Researcher: The target is a bacterial DUF4440 domain-containing protein.

Target sequence: MEELHEVAAALRAREPLFHREAFGLTREYHERMTESDFWEVGASGRRYSREYIIESLEKRYASLIRTTWYIEDFQCREIAEQNYLVTYTLFQGERLSRRSTIWRRSGSDWKVVYHQGTLVE

Starting minibinder sequence: GIADLLREAQRAINSIRDPALLRREAAEYYRRLETARANAPPGEVYDKEEVRRFMQRLYTIANPK

Modeller: Every structure and binding outcome discussed here is a computed prediction rather than a measurement.

Researcher: With the starting binder as the reference, what's the verdict on N63F?

Modeller: Neutral, with predicted binding about the same. In the binder's C-terminal loop, N63 hydrogen-bonds to target R95 through its backbone, which phenylalanine also does. The ring adds packing on target I65 and T67, but binder Y30 and Y59 lose contact with that same I65. Gains and losses may cancel, and the reference stays.

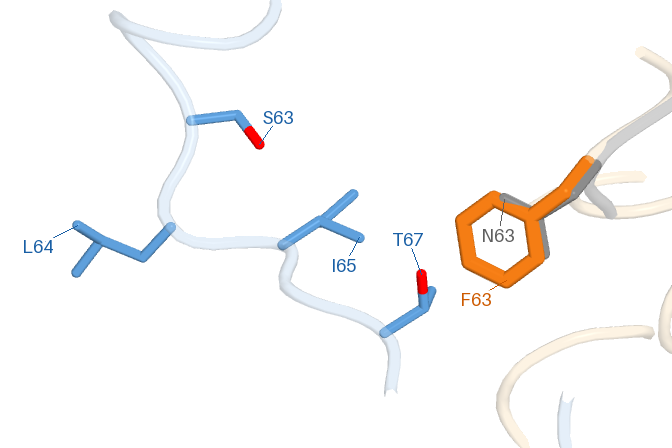
N63F is shown with the old side chain gray, the new one orange, and target L64, I65 and T67 blue. Throughout, dashed lines are the polar contacts of just the one model drawn; the text counts only contacts that most of the models share.

Researcher: Would L58D make the binder bind any differently from the reference?

Modeller: Yes, far more weakly in the prediction. L58, in binder helix 3, only grazes target I65, yet the variant has no reliable placement on the target. Aspartate is charged and a poor helix former, so it may disturb the binder's own fold.

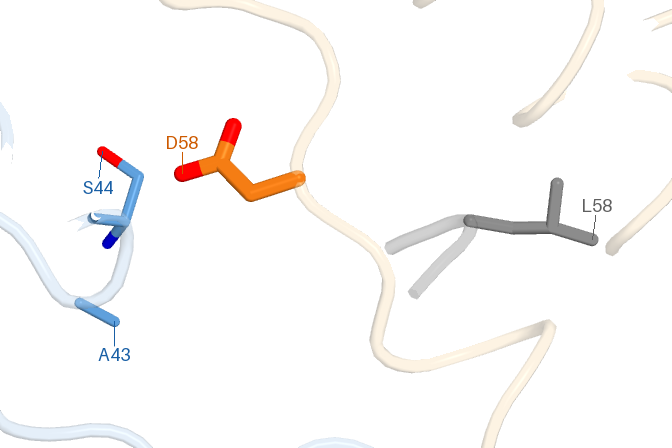
L58D is overlaid on the reference pose near target A43 and S44.

Researcher: Does V51L represent an improvement in binding?

Modeller: No, modelled binding is neither better nor worse. Neither residue makes lasting contact with the target from this helix 3 position, and the binder apparently accommodates a slightly larger hydrophobic group. The edit isn't kept.

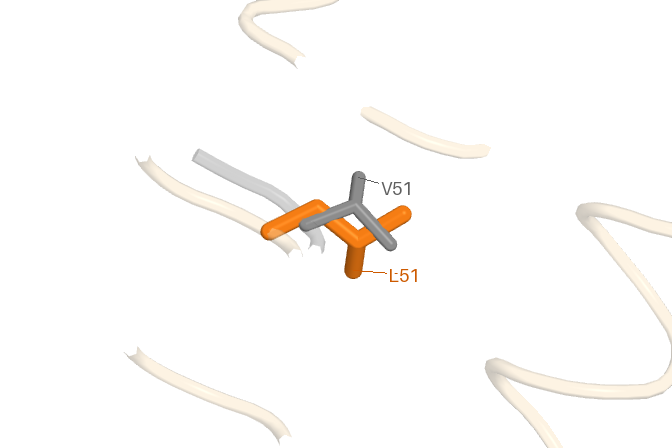
V51L is shown with no target residue near enough to draw.

Researcher: Does Q56R strengthen the binder's hold on the target?

Modeller: No, predicted binding gets far weaker. From helix 3, Q56 rests against target R95 and L119 and hydrogen-bonds to the backbone of L96 and V120. Arginine trades all that for packing on target E94. An amide both donates and accepts hydrogen bonds, which probably suits this backbone better than a longer, donor-only side chain.

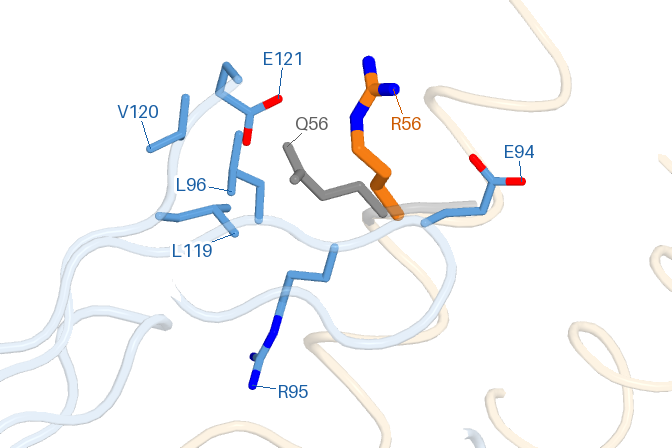
Q56R appears among target E94, R95, L96, L119 and V120.

Researcher: I'm thinking about T60E for the binder. Is it worth it?

Modeller: Probably not, as binding is predicted to fall sharply. T60, in helix 3, sits against target S44, while the glutamate variant finds no convincing pose. A long, charged side chain may fit poorly so close to that target loop.

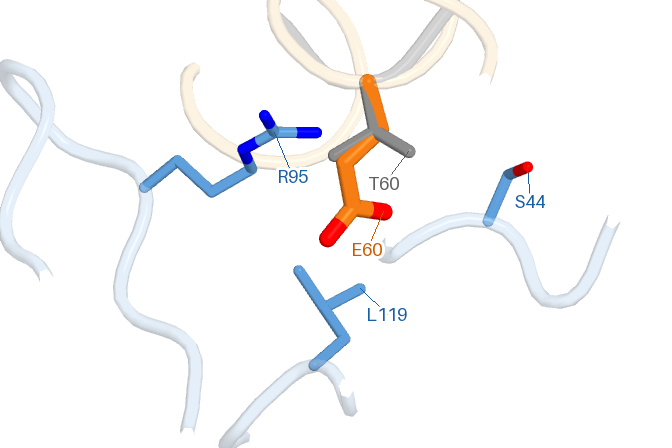
T60E is superimposed on the reference pose beside target S44, R95 and L119.

Researcher: What would you expect R24W+N63S to do to binding strength, if anything?

Modeller: I'd expect it to weaken greatly. R24, in helix 2, just brushes target L64, and tryptophan makes no stable contact. Binder S63 retains the backbone hydrogen bond to target R95, while binder A62 loses its packing on target L64. These small changes don't explain so large a drop, and neither edit can be singled out.

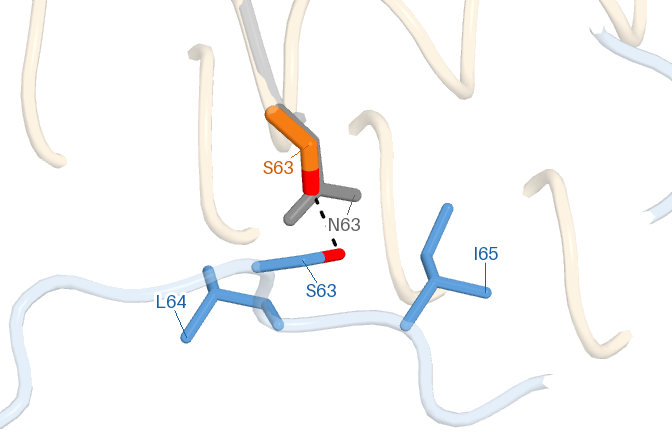
N63S is drawn with target S63, L64 and I65.

Researcher: What's the verdict on R23I+R37N?

Modeller: Unfavourable, with much weaker predicted binding. Both arginines are in binder helix 2, where R23 leans on target L64 and R37 forms a salt bridge with target E94. The variant can't be placed with confidence. Neutral asparagine cannot form that salt bridge, which may matter, but R23I could contribute too.

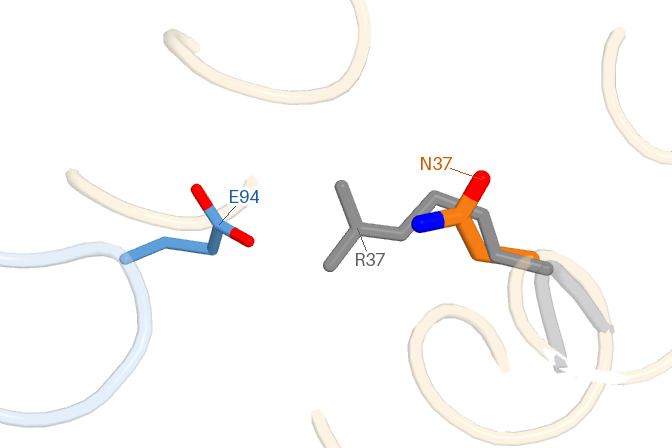
R37N is overlaid on the reference pose next to target E94.

Researcher: Would Y30W+A62P bind any differently from the reference?

Modeller: Yes, it is modelled as binding far more weakly. Y30, in helix 2, touches target I65 and E94 and hydrogen-bonds to the latter's backbone. A62, in helix 3, meets target L64 and I65. No dependable pose remains. Tryptophan lacks tyrosine's hydroxyl and proline can distort a helix, so either could be responsible.

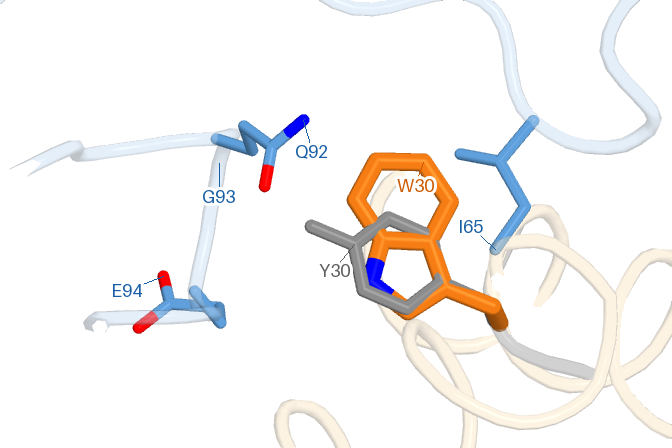
Y30W is laid onto the reference pose with target I65, Q92, G93 and E94.

Researcher: Is Y59T+N63E an improvement in binding?

Modeller: No, a large predicted regression. Y59, in helix 3, lies against target I65, T67, Q92 and R95, and binder N63's backbone bonds to that same arginine. The variant's placement is uncertain. Threonine probably can't cover the surface an aromatic ring does, though its effect can't be separated from the loop's new negative charge.

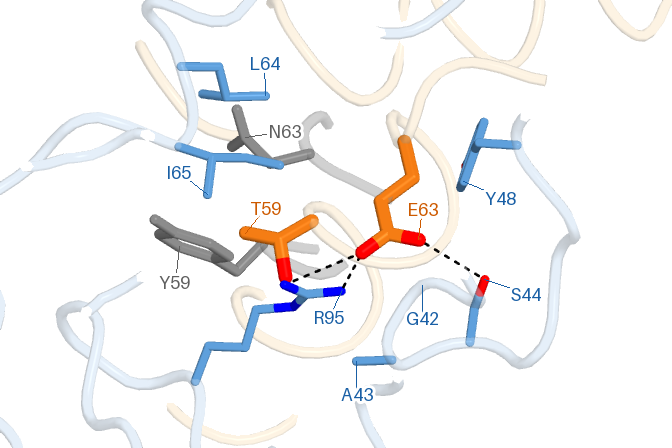
Y59T+N63E is shown with target A43, S44, Y48, L64, I65 and R95.

Researcher: Does K65F strengthen how the binder holds the target?

Modeller: Yes, it strengthens predicted binding. K65, the binder's C-terminal residue, contacts target Y48 and I53, with backbone hydrogen bonds to target A43 and R99. Phenylalanine extends the packing to target Y52 and S56, and its backbone bonds to target R95 and R99. This largely aromatic, hydrophobic patch probably suits a nonpolar ring better than a flexible, charged chain. The K65F design becomes the reference.

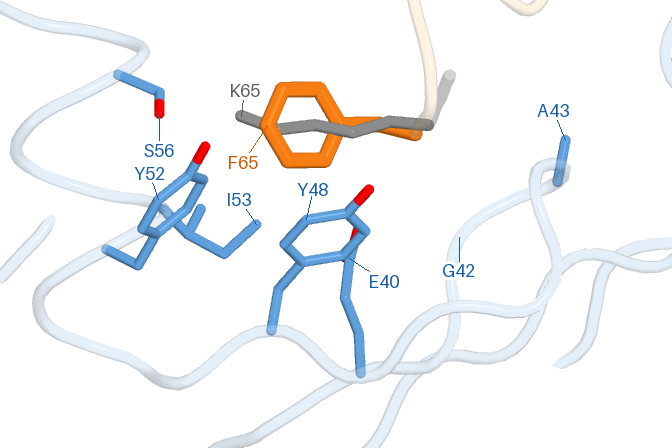
K65F appears among target A43, Y48, Y52, I53 and S56.

Researcher: Is A20E+E49D worth making in the binder?

Modeller: Probably, yes, since a gain in binding is predicted. Positions 20 and 49, in helices 2 and 3, have no persistent target contact before or after, so the contacts don't explain it, and neither edit alone gets the credit. Both join K65F in the reference.

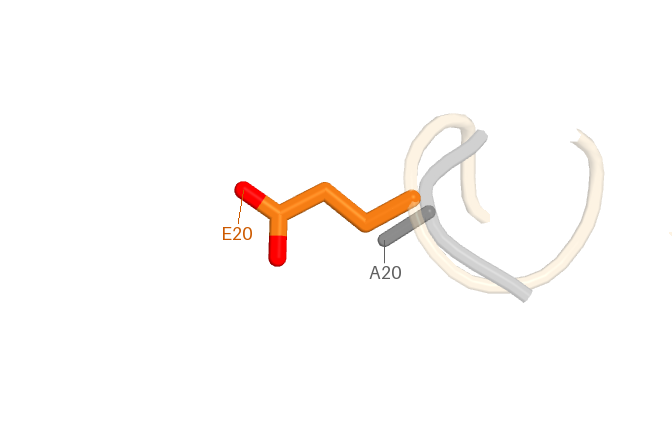
A20E is shown with no target residue within drawing range.

Researcher: What, if anything, would you expect Q56H+F65L to do to binding?

Modeller: Weaken it severely, according to the prediction. No trustworthy pose emerges. Histidine may miss Q56's hydrogen bonds to the target backbone at L96 and V120, and leucine offers less surface than F65 to target Y48, Y52 and I53. Either loss could count.

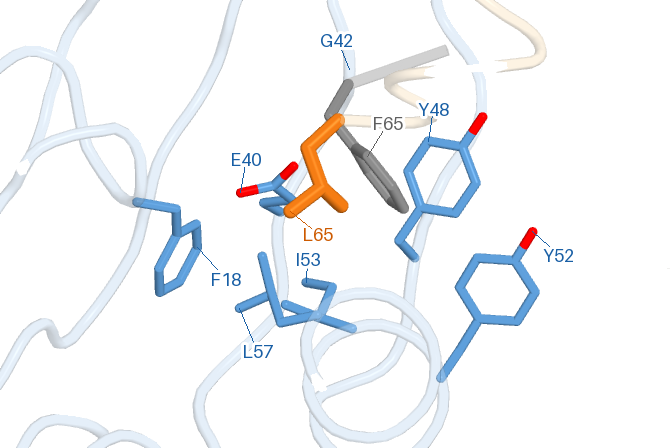
F65L is drawn with target F18, Y48, Y52, I53 and L57.

Researcher: What's the verdict on M55I?

Modeller: Unfavourable, with computed binding far weaker. Both side chains reach target E94 from helix 3. With isoleucine, though, binder Y30 loses its packing and hydrogen bond there, binder Q56 loses its bond to target L96, and binder E34 lies near the like-charged target E94. Branching close to the backbone may displace neighbours that flexible methionine accommodates.

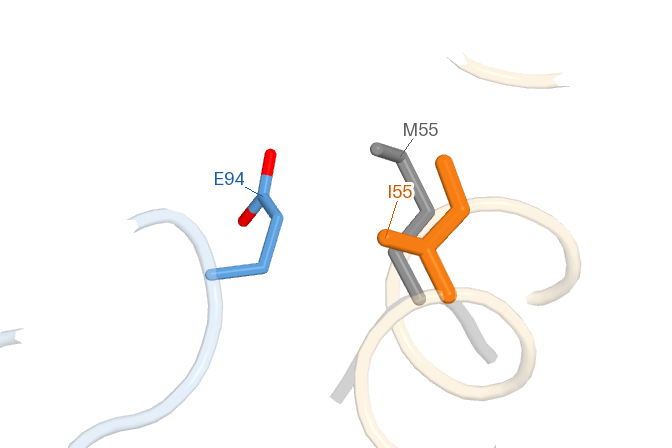
M55I appears beside target E94.

Researcher: Would F65Y leave the binder binding any differently?

Modeller: Yes, it is predicted to bind more weakly. Tyrosine keeps phenylalanine's contacts and adds packing on target Y61, a hydrogen bond to target S56 and a backbone bond to target A43, while binder T60 loses its packing on A43. Extra contacts needn't help: burying a polar hydroxyl may cost more than they return. The reference keeps F65.

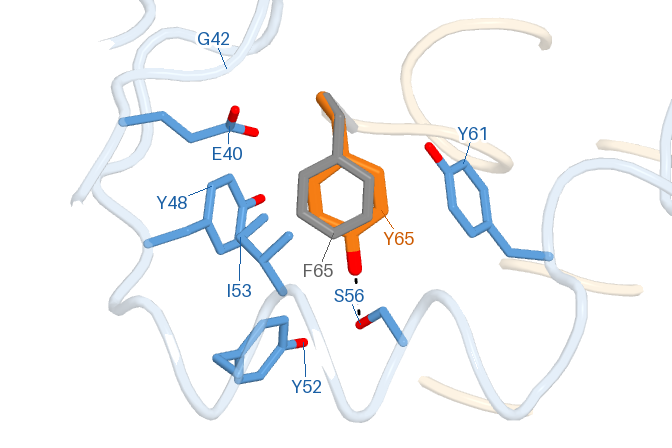
F65Y is shown among target Y48, Y52, I53, S56 and Y61.

Researcher: Does Y59W+P64I represent an improvement?

Modeller: No, a major regression in modelled binding. Binder Y59 fits against target I65, T67, Q92 and R95, while P64, in the binder's loop, touches target Y48 and makes backbone hydrogen bonds with target A43 and S44. The variant has no well-defined pose. Tryptophan may be too bulky, or losing proline's rigidity may loosen the loop.

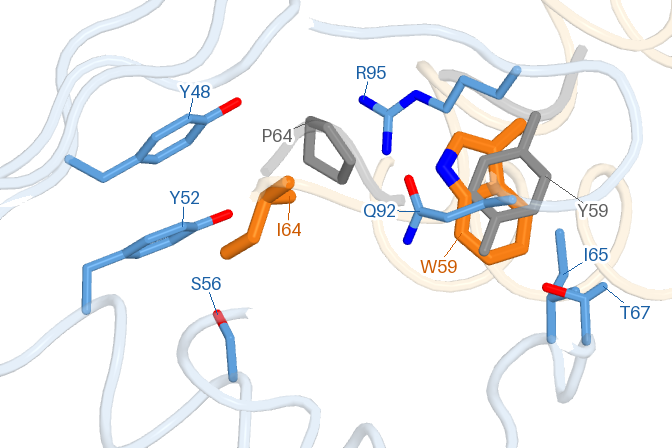
Y59W+P64I is drawn with target Y48, Y52, I65, T67, Q92 and R95.

Researcher: Does R37E strengthen the binder's grip?

Modeller: No, binding is expected to get much weaker. The salt bridge from helix 2 to target E94 gives way to two negative charges close together. Because this edit comes alone, it suggests that charge pairing here matters.

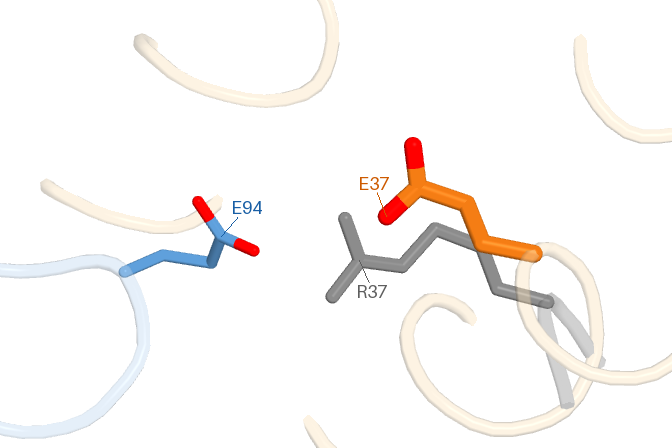
R37E appears next to target E94.

Researcher: How about A27F+T60W? Is that worth it?

Modeller: Probably not, with a steep fall in binding predicted. In the reference, binder A27, in helix 2, nestles against target L64 and I65, and binder T60 touches target A43 and S44 and hydrogen-bonds to target R95. The variant can't be reliably positioned. Large rings may overcrowd either site.

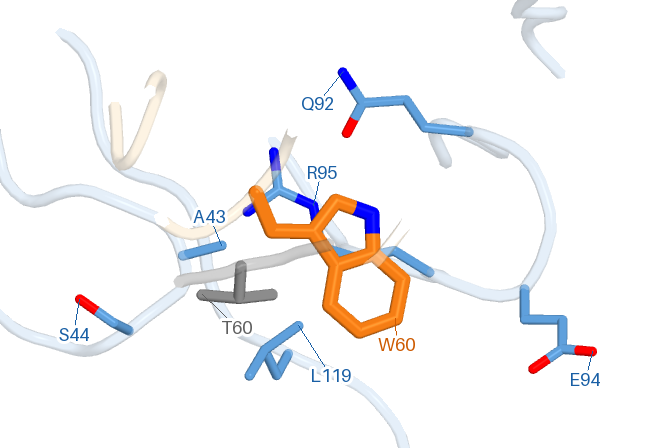
T60W is overlaid on the reference pose with target A43, S44, R95 and L119.

Researcher: Which design comes out best overall?

Modeller: The one carrying A20E+E49D+K65F, which has a confidently modelled interface and is predicted to bind far better than the starting binder.

Its sequence is: GIADLLREAQRAINSIRDPELLRREAAEYYRRLETARANAPPGEVYDKDEVRRFMQRLYTIANPF

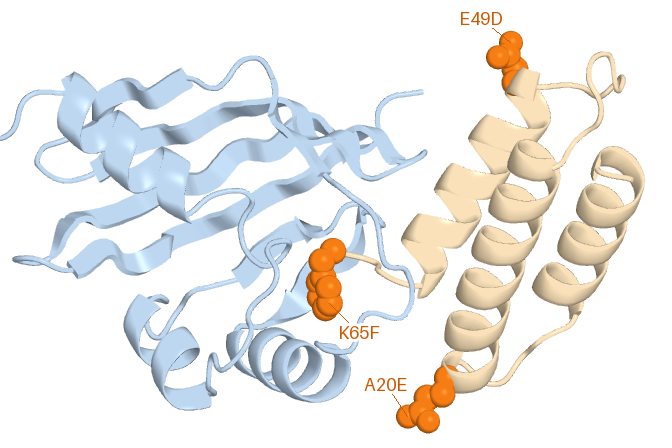
The whole final complex shows the target in pale blue and the binder in pale orange, with the A20E, E49D and K65F side chains as orange spheres.

Researcher: So what does this target want from a binder?

Modeller: The predictions favour an interface carried by binder helices 2 and 3 and the C-terminal loop. At position 65 they favour a nonpolar aromatic ring against target Y48, Y52 and I53, with phenylalanine ahead of both lysine and tyrosine. They also favour Q56's amide for the target backbone at L96 and V120, and both positively charged R37 and flexible M55 beside target E94.

Binder Y30 and Y59 supply aromatic packing, P64 sets its backbone against target A43 and S44, and small A27 and A62 sit against the target loop containing I65. These look worth keeping, although each is changed only alongside another edit. Away from the interface, binder E20 and D49 are favoured as a pair, for reasons the contacts leave open.

Binder position 51 tolerates leucine and position 63 tolerates phenylalanine, without predicted gain. The predictions argue against acidic side chains at binder positions 37, 58 and 60, isoleucine at 55 and arginine at 56, and, less certainly, against bulky rings at 27 and 60.